# Designing a nanobody against a PepSY domain-containing protein

The target is a bacterial PepSY domain-containing protein: MIPSKPSLAAMVATLAAGLLAAPAAPAQILGPPSAQVQQPVAGTRSTEPLQALRALGLTPIAPLTRDEDHLETEARAADGRRLSVSFDLAGRLWEIEDADHDADRVAEWRDLEPAAVERVISAAGFTFRRIVEEKPRHVVARATTREGDEVVLHVDRNGYIYKQAWLRS

The starting nanobody binder, numbered sequentially rather than by an antibody scheme: EVQLLESGGGLVQPGGSLRLSCAASGRSISDFLMAWFRQAPGKERELVSEITRGGRTNYADSVKGRFTISRDNSKNTLYLQMNSLKPEDTAVYYCNALEKRPGKKTDYWGQGTLVTVSS

A model of the two together, with the target as the first chain:
């Protein structure tokens, strides 16, 4: 838990209350499943960006635009976060990042041990694979979502997963 | 491109107060993660406070409870209210605007305003 970031702690506490009746797990983005409605696995594999956002319970708040080799937009999550969302040119979900986060601006750092990174990622519902890069202000790790997608996660030194990218061949 | 101009620095006694302003031009501050940094002589520049596009605020532990960041989007201005000032707060204070896009980020910096806390 990151005690200096009350929004993360509040989101984590809320997720436990949603266990009672979820036969189909929501699509996994940025950690624990959100309280967003049915997000079938197809949402993370859709080739229609607006459909994927709706299936993930994300509300678009910017137009979809093209930047070189990807499409990008911003969306608001049900928990109020602003997310930067991008898609490959085939329209498949490529990357999601907390648009209001910068790992280089965290006012206080804890030195997050490598084992704690695995614990954070596993607690968020991913299957941890390995750390692939340690940078001064964040750690980059590979993991597998519940749906079986290979992803790269960026975790700040306070244990917040702020960015997720899909590895698609 | 956005240009940032800080003002409000000066000499103040310990326990006093100052309000810093950062006037932005060229673009709206609502497009940026806004922050105050400071740099004391011989030290690295450090984050003092930030306010996100969504309005969430963060403070360095050394200033929590004494400093308040705010912004007024209609005046395109960022503020830092500094109360209960200590000699350790002596530094050049810089306004920062961060623009984030997938895969890249750009910082814009003001020129700074000097705050001196001294008896």
């Amino acid at each position: 838990m990151i005690p200096s970031k009350p929004s993360l702690a509040a989101m984590v506490a809320t997720l436990a209350a949603g266990l009672l009746a979820a036969p189909a797990a929501p699509a996994q983005i940025l950690g624990p499943p959100s309280a967003q409605v049915q997000q079938p696995v197809a949402g993370t594999r859709s080739t229609e960006p607006l459909q994927a956002l709706r299936a993930l319970g994300l509300t678009p708040i910017a137009p979809l635009t093209r930047d070189e080799d990807h499409l990008e937009t911003e969306a608001r999550a049900a928990d109020g976060r602003r997310l930067s969302v991008s898609f490959d040119l085939a329209g498949r979900l490529w990357e999601i990042e907390d648009a209001d986060h910068d790992a280089d601006r965290v006012a206080e750092w804890r030195d997050l041990e490598p084992a704690a990174v695995e614990r954070v990622i596993s607690a968020a519902g991913f299957t941890f694979r390995r750390i692939v890069e340690e940078k001064p202000r964040h750690v980059v790790a590979r993991a597998t979502t519940r749906e079986g997608d290979e992803v790269v996660l960026h975790v700040d030194r306070n244990g917040y997963i702020y960015k997720q990218a899909w590895l698609r061949s | 491109e956005v240009q940032l101009l800080e003002s409000g620095g000066g000499l103040v006694q310990p326990g006093g107060s100052l309000r810093l302003s950062c006037a932005a031009s060229g673009r709206s501050i609502s497009d940026f993660l806004m922050a105050w940094f400071r740099q004391a002589p011989g030290k690295e520049r450090e984050l003092v406070s930030e306010i996100t596009r969504g309005g969430r605020t963060n403070y360095a532990d050394s200033v929590k409870g004494r400093f308040t960041i705010s912004r007024d989007n209609s005046k395109n201005t960022l503020y830092l209210q500094m109360n209960s000032l200590k000699p350790e707060d002596t530094a050049v204070y810089y306004c920062n605007a961060l623009e984030k896009r997938p895969g890249k980020k750009t910082d814009y910096w003001g020129q700074g305003t000097l705050v001196t806390v001294s008896s």

All structures and outcomes here are computed predictions, untested by experiment.

## Round 1: Gly54 to Lys, Leu98 to His, Pro102 to Arg

Problem: The starting binder, our first reference, has no reliable placement on the target, so CDR2's Gly54 and CDR3's Leu98 and Pro102 have no known partners. Are these replacements worth making?

Solution: Probably not; binding is predicted to fall. The variant also fails to settle, leaving no contacts to explain why.

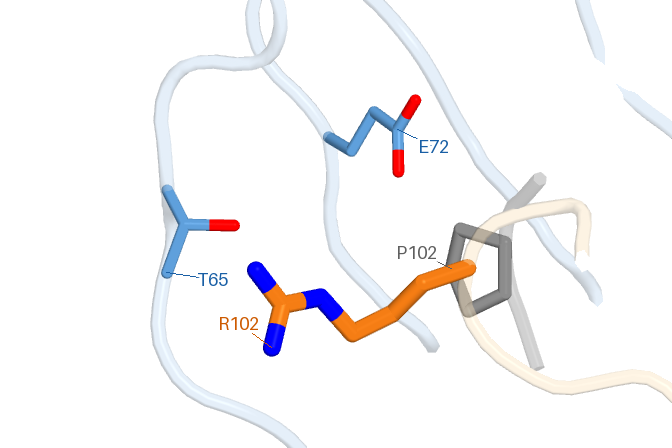
Pro102 to Arg near target Thr65 and Glu72, with the old binder overlaid on the new pose (old side chain gray, new orange, target residues blue). These views use one predicted model apiece and draw its polar contacts as dashes; some don't hold up in repeat predictions, and the text doesn't count them.

## Round 2: Arg53 to Ser, Lys100 to Asn

Problem: Neither Arg53 in CDR2 nor Lys100 in CDR3 has a dependable contact. True or false: replacing both loosens binding.

Solution: True, according to the prediction. Two positive charges disappear, but with the pose still uncertain, the cause is unclear.

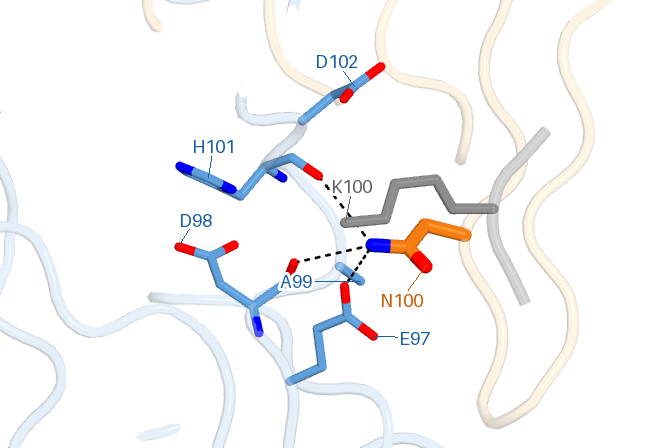
Lys100 to Asn near target Glu97, Asp98 and His101.

## Round 3: Asn96 to Val, Leu98 to Val

Problem: These CDR3 residues also lack established partners. If both became valine, which way would binding move?

Solution: Downward, the prediction says. Again, no trustworthy pose emerges to suggest a reason.

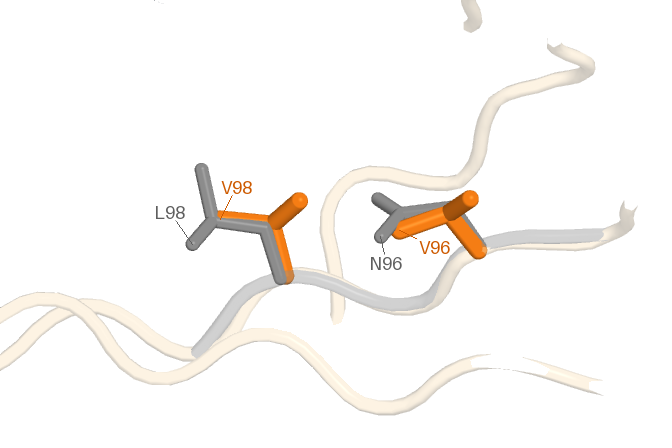
Asn96 to Val and Leu98 to Val, with the old binder overlaid on the new pose and no target residue close enough to draw.

## Round 4: Pro102 to Met

Problem: Pro102 sits in CDR3, with no defined contact. Would methionine make the binder better?

Solution: Probably, yes: predicted binding improves, and this becomes the reference. A pose emerges in which Met102 grazes target Glu72. So light a touch explains little, but removing proline may free the loop to fit.

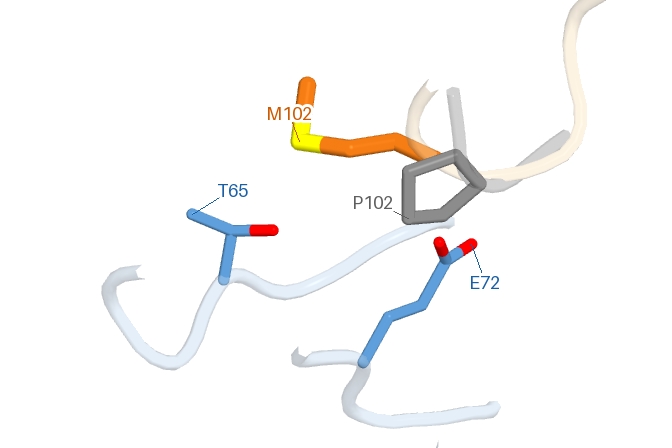
Pro102 to Met near target Thr65 and Glu72, with the old binder overlaid on the new pose.

## Round 5: Asn58 to Asp

Problem: Asn58 in CDR2 just brushes target Ala107. Determine whether aspartate raises binding.

Solution: No, predicted binding stays about level, and the reference stands. Asp58 makes the same faint contact, perhaps too peripheral to matter. Binder Glu50 gains a salt bridge to target Arg105, without evident benefit.

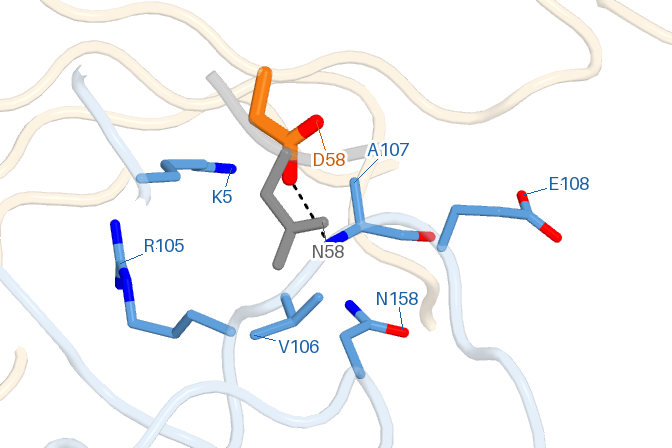
Asn58 to Asp near target Val106, Ala107 and Asn158.

## Round 6: Glu50 to Lys

Problem: Glu50 in CDR2 rests against target Arg105. Is lysine worth trying?

Solution: Probably not; predicted binding falls sharply, and the pose becomes unreliable. The likely reason is that an attractive pairing with the arginine turns into repulsion between two positive charges.

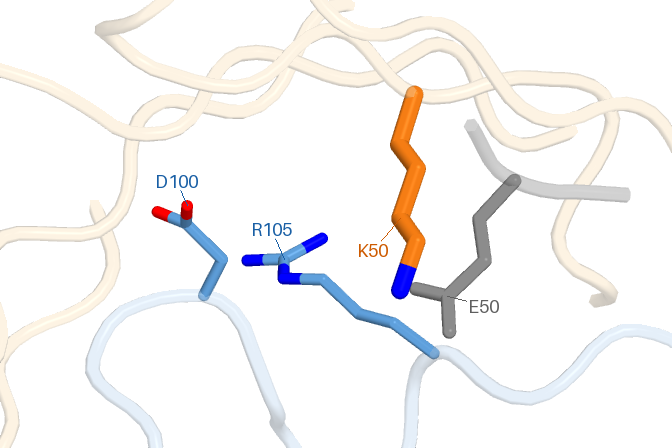
Glu50 to Lys near target Asp100 and Arg105.

## Round 7: Leu33 to Pro, Gly103 to Lys

Problem: Leu33 in CDR1 lies against target Asp100, while Gly103 in CDR3 has no lasting contact. True or false: this pair of replacements weakens binding.

Solution: False; tighter binding is predicted, and both enter the reference. Pro33 still meets Asp100, and Lys103 forms a salt bridge with target Glu95. The pose shifts, pairing binder Glu50 with target Arg105 but pulling binder Leu98 off target Asp102. The added charge pairs plausibly help, though neither replacement can be credited alone.

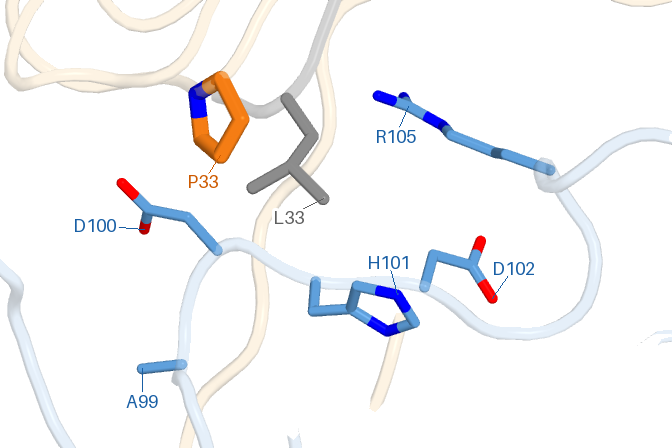
Leu33 to Pro near target Asp100, His101 and Arg105.

## Round 8: Pro33 to Asn, Gly54 to Leu, Leu98 to Trp

Problem: Pro33 contacts target Asp100, Gly54 skims that same residue, and Leu98 leans on target Arg105. With all three replaced, where would binding go?

Solution: Steeply upward in the prediction, making this the reference. Asn33 hydrogen-bonds to Asp100, Leu54 covers target Gly80 and Arg81, and Trp98 spreads across target Asp100, His101, Asp102 and Arg105. The pose shifts again, and binder Arg53 gives up a salt bridge to target Glu74 while hydrogen-bonding to Gly80's backbone. A broad aromatic ring and a well-placed hydrogen-bond donor probably suit this polar patch, but the gain belongs to the trio.

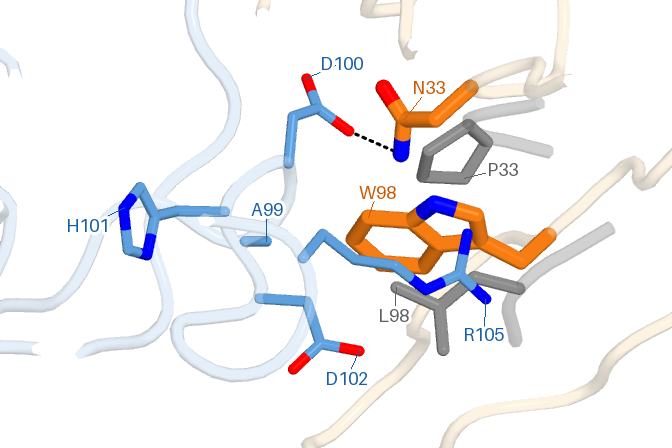
Leu98 to Trp and Pro33 to Asn near target Asp100, His101, Asp102 and Arg105.

## Round 9: Arg101 to Trp, Lys103 to Met

Problem: In CDR3, Arg101 forms a salt bridge with target Glu74, close to the similarly charged target Arg82. Lys103 pairs with target Glu72 and Glu95 and touches Ser84. Would these replacements improve the binder?

Solution: Probably not; predicted binding is weaker. Trp101 contacts target Ile61, Ala62, Glu74 and Arg82, while Met103 keeps only Ser84. Binder Asp61 also loses its salt bridges to target Arg110 and Arg157. The added hydrophobic contact apparently fails to compensate, though we cannot tell which loss matters.

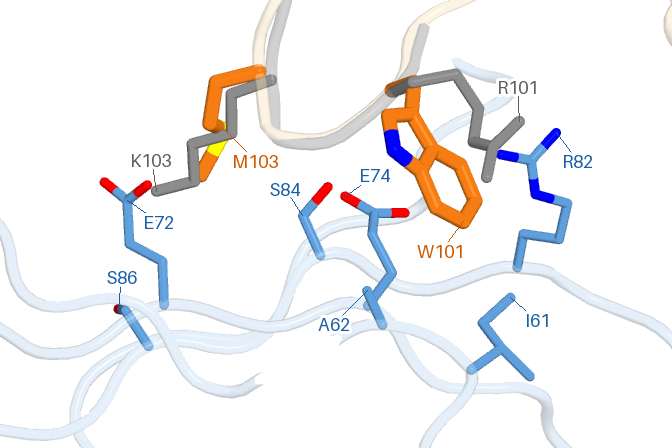
Arg101 to Trp and Lys103 to Met near target Glu72, Glu74, Arg82 and Ser84.

## Round 10: Asn33 to Tyr, Ala35 to Trp, Met102 to Leu

Problem: Asn33 hydrogen-bonds to target Asp100, and nearby Ala35 grazes target Arg105. Met102 now lies along target Ala62, Glu72, Thr73 and Glu74, with a backbone hydrogen bond to the last. Determine whether these replacements raise binding.

Solution: No, predicted binding plunges, and no dependable pose remains. Two large rings may crowd the space around binder Trp98, although Leu102 could also contribute.

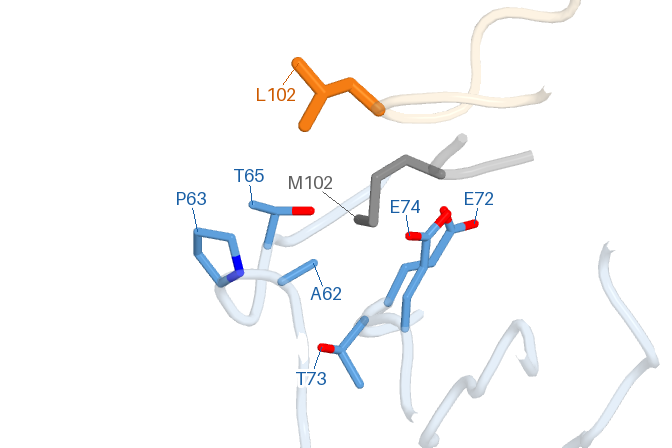
Met102 to Leu near target Ala62, Glu72 and Glu74, with the variant overlaid on the earlier pose.

## Round 11: Asn33 to Asp, Lys103 to Glu, Asp107 to Tyr

Problem: Asn33 meets target Asp100, Lys103 pairs with target Glu72 and Glu95, and CDR3's Asp107 pairs with target Arg105. Is this combination worthwhile?

Solution: Probably not; a large drop is predicted, along with loss of a defined pose. Asp33 and Glu103 would both face negative charges, and Tyr107 cannot form a salt bridge, so several penalties may add up.

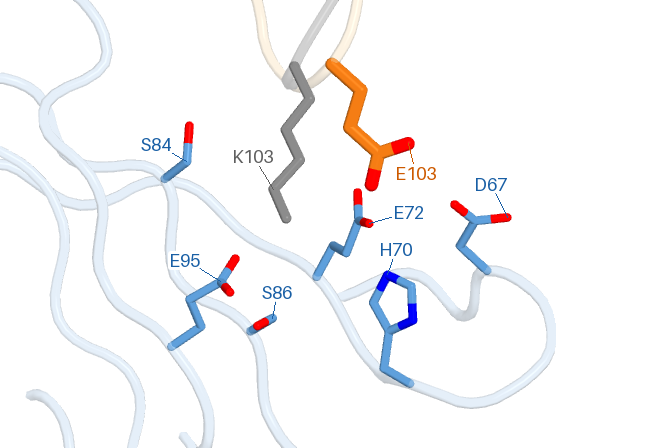
Lys103 to Glu near target Glu72 and Glu95, with the variant overlaid on the earlier pose.

## Round 12: Arg53 to Leu, Lys103 to His

Problem: Arg53 forms a salt bridge with target Asp100, hydrogen-bonds to target Gly80's backbone and lies against target Arg82. Lys103 holds its two target glutamates. True or false: the variant binds less tightly.

Solution: True, and by a wide predicted margin, with no settled pose. Leucine is uncharged and histidine mostly so, which probably removes attraction to two acidic sites at once.

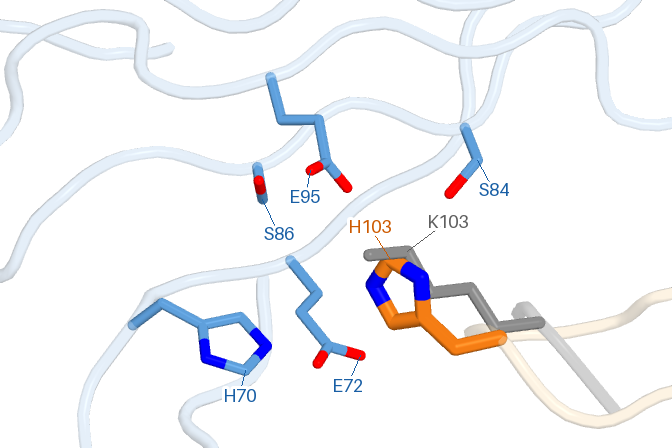
Lys103 to His near target Glu72, Ser84 and Glu95.

## Round 13: Arg56 to Leu, Arg101 to Ser, Lys103 to Arg

Problem: CDR2's Arg56 pairs with target Asp98 and rests on target Tyr160. Arg101 pairs with target Glu74, and Lys103 with target Glu72 and Glu95. Which way would these replacements move binding?

Solution: Far downward, by prediction. Leu56 touches target Pro33 instead, Ser101 hardly reaches Glu74, and Arg103 retains only Glu95. Binder Glu50 also loses its salt bridge to target Arg105. The combined loss of charge pairs is a plausible cause.

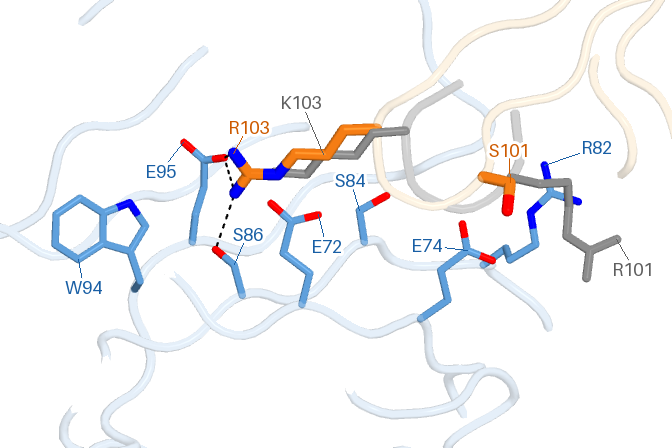
Lys103 to Arg and Arg101 to Ser near target Glu72, Glu74 and Glu95.

## Round 14: Leu54 to Ile

Problem: Leu54 covers target Gly80 and Arg81. Would its isomer make a better binder?

Solution: Probably not; predicted binding declines. Ile54 touches the same residues, while binder Lys100 gains a salt bridge to target Glu97 and Lys103 packs less against target Glu72. These contacts offer no clear explanation, though branching nearer the backbone may fit less well.

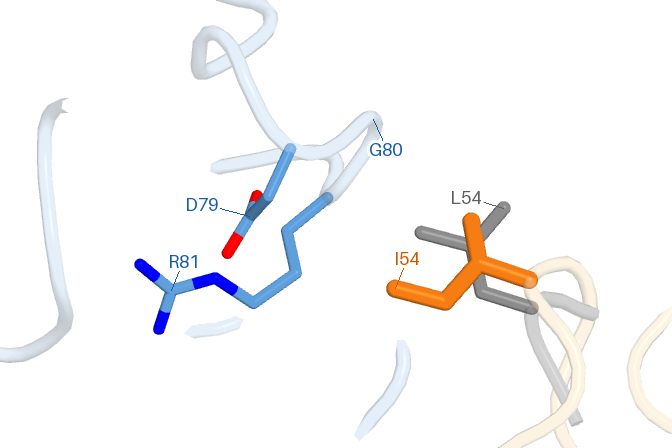
Leu54 to Ile near target Asp79, Gly80 and Arg81.

## Round 15: Asn58 to Tyr, Arg101 to Pro, Met102 to Leu

Problem: Asn58 now hydrogen-bonds to target Asn158, Arg101 pairs with target Glu74, and Met102 spans target Ala62 and Glu72 through Glu74. Determine whether binding rises with these replacements.

Solution: No, it is predicted to fall a long way. Tyr58 touches Asn158 without the hydrogen bond, and Pro101 only skims Glu74. Leu102 keeps the backbone bond but packs against target Thr73 alone. Binder Asp61 loses both salt bridges too. Poorer fit at positions 58 and 102 may contribute, but neither is isolated.

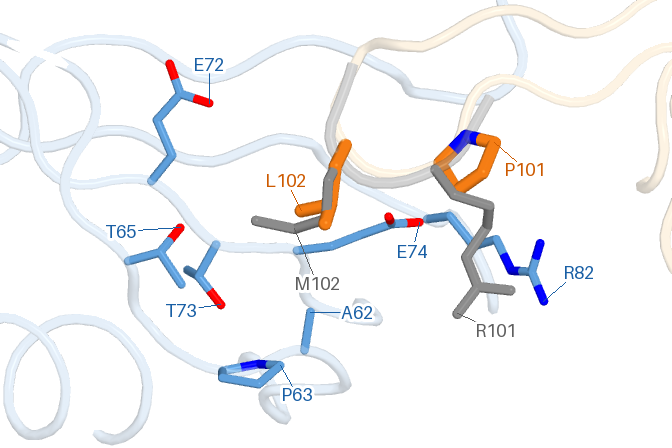
Met102 to Leu and Arg101 to Pro near target Ala62, Thr73 and Glu74.

## Round 16: Asp31 to Ala, Arg53 to Ile, Arg56 to Tyr

Problem: CDR1's Asp31 lightly touches target Arg82, while Arg53 and Arg56 pair with target Asp100 and Asp98, respectively. Are these replacements worth it?

Solution: Probably not; much weaker binding is expected, and the placement becomes uncertain. Removing both arginines likely leaves CDR2 poorly matched to the aspartates, while Ala31's share is unknown.

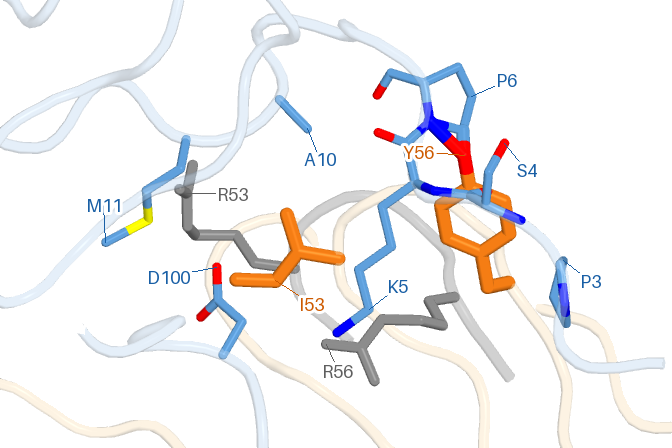
Arg56 to Tyr and Arg53 to Ile, shown with target Lys5, Pro6, Met11 and Asp100.

## Round 17: Asp107 to Tyr

Problem: Asp107 forms a salt bridge with target Arg105. True or false: tyrosine here, on its own, weakens binding.

Solution: True, in the prediction. Tyr107 rests on Arg105 and hydrogen-bonds to target Asp102, but Arg105 loses its salt bridges from both position 107 and binder Glu50. It seems to prefer acidic partners. The drop is smaller than in round 11, suggesting that Asp33, Glu103 or both added harm there.

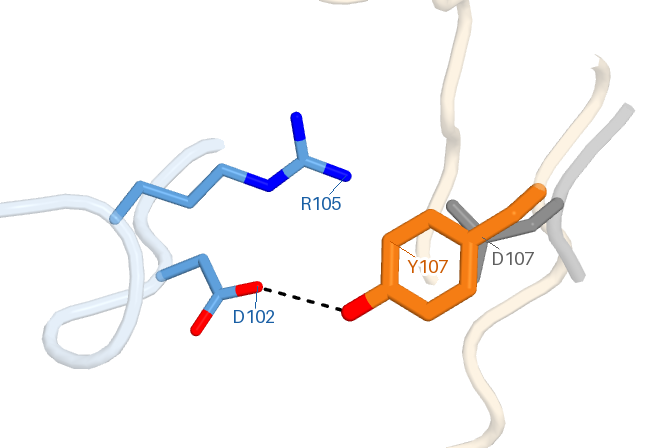
Asp107 to Tyr near target Asp102 and Arg105.

## Round 18: Arg101 to Pro

Problem: Arg101 pairs with target Glu74 and sits near target Arg82. With proline alone, where would binding move?

Solution: Probably nowhere; predicted binding is roughly unchanged, and the reference stands. Pro101 makes only glancing contact with Glu74. Relief from Arg82's repulsion may offset the lost salt bridge. This suggests that round 15's decline involved Tyr58, Leu102 or the combination.

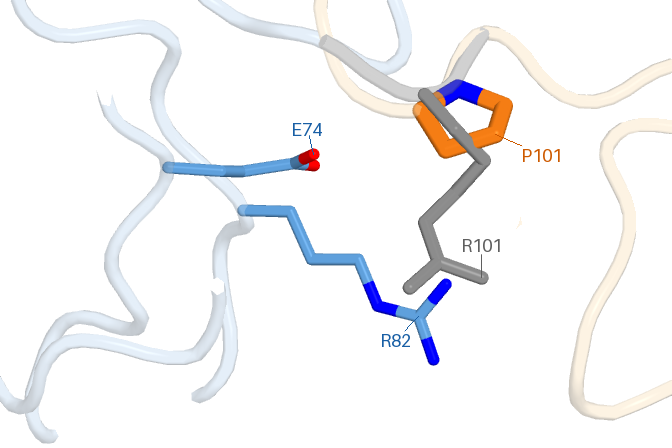
Arg101 to Pro near target Glu74 and Arg82.

## What this target wants from a binder

The best design comes from round 8 and has a confidently modelled interface, with far better predicted binding than the start. It carries Leu33 to Asn, Gly54 to Leu, Leu98 to Trp, Pro102 to Met and Gly103 to Lys.

Its sequence is: EVQLLESGGGLVQPGGSLRLSCAASGRSISDFNMAWFRQAPGKERELVSEITRLGRTNYADSVKGRFTISRDNSKNTLYLQMNSLKPEDTAVYYCNAWEKRMKKKTDYWGQGTLVTVSS

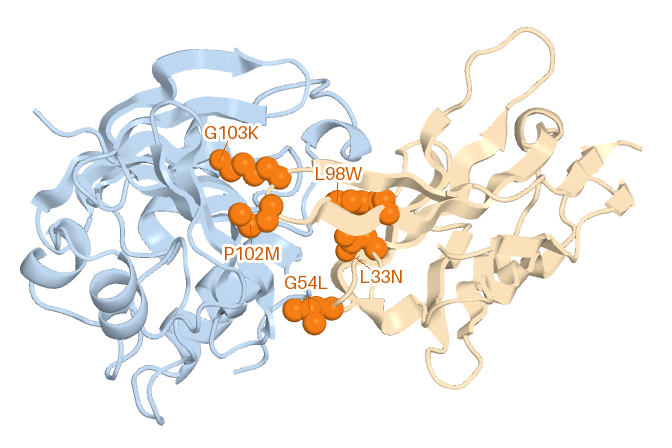
The final complex, with the target pale blue, the binder pale orange and side chains that differ from the start as orange spheres.

The predictions favor surrounding target Arg105 with acidic residues at binder positions 50 and 107. In the model, the binder's Trp98, Asn96 and framework residues Phe37 and Leu47 complete that site. Facing the target's acidic patches, they favor binder Arg53 and a neutral hydrogen-bond donor, Asn33, at Asp100, binder Arg56 at Asp98, and binder Lys103 between Glu72 and Glu95. Those preferences rest on grouped replacements and are less certain individually.

Shape appears to count too, with flexible Met102 along the target strand at Glu72 to Glu74, and Leu54 over target Gly80 and Arg81. At the edge, binder Asp61 pairs with target Arg110 and Arg157, while binder Arg101 appears replaceable, at least by proline.

The predictions argue against lysine at binder position 50, isoleucine at 54 and tyrosine at 107. More tentatively, they discourage bulky rings at 33 and 35, acids at 33 and 103, and removing the positive charges at 53, 56 and 103.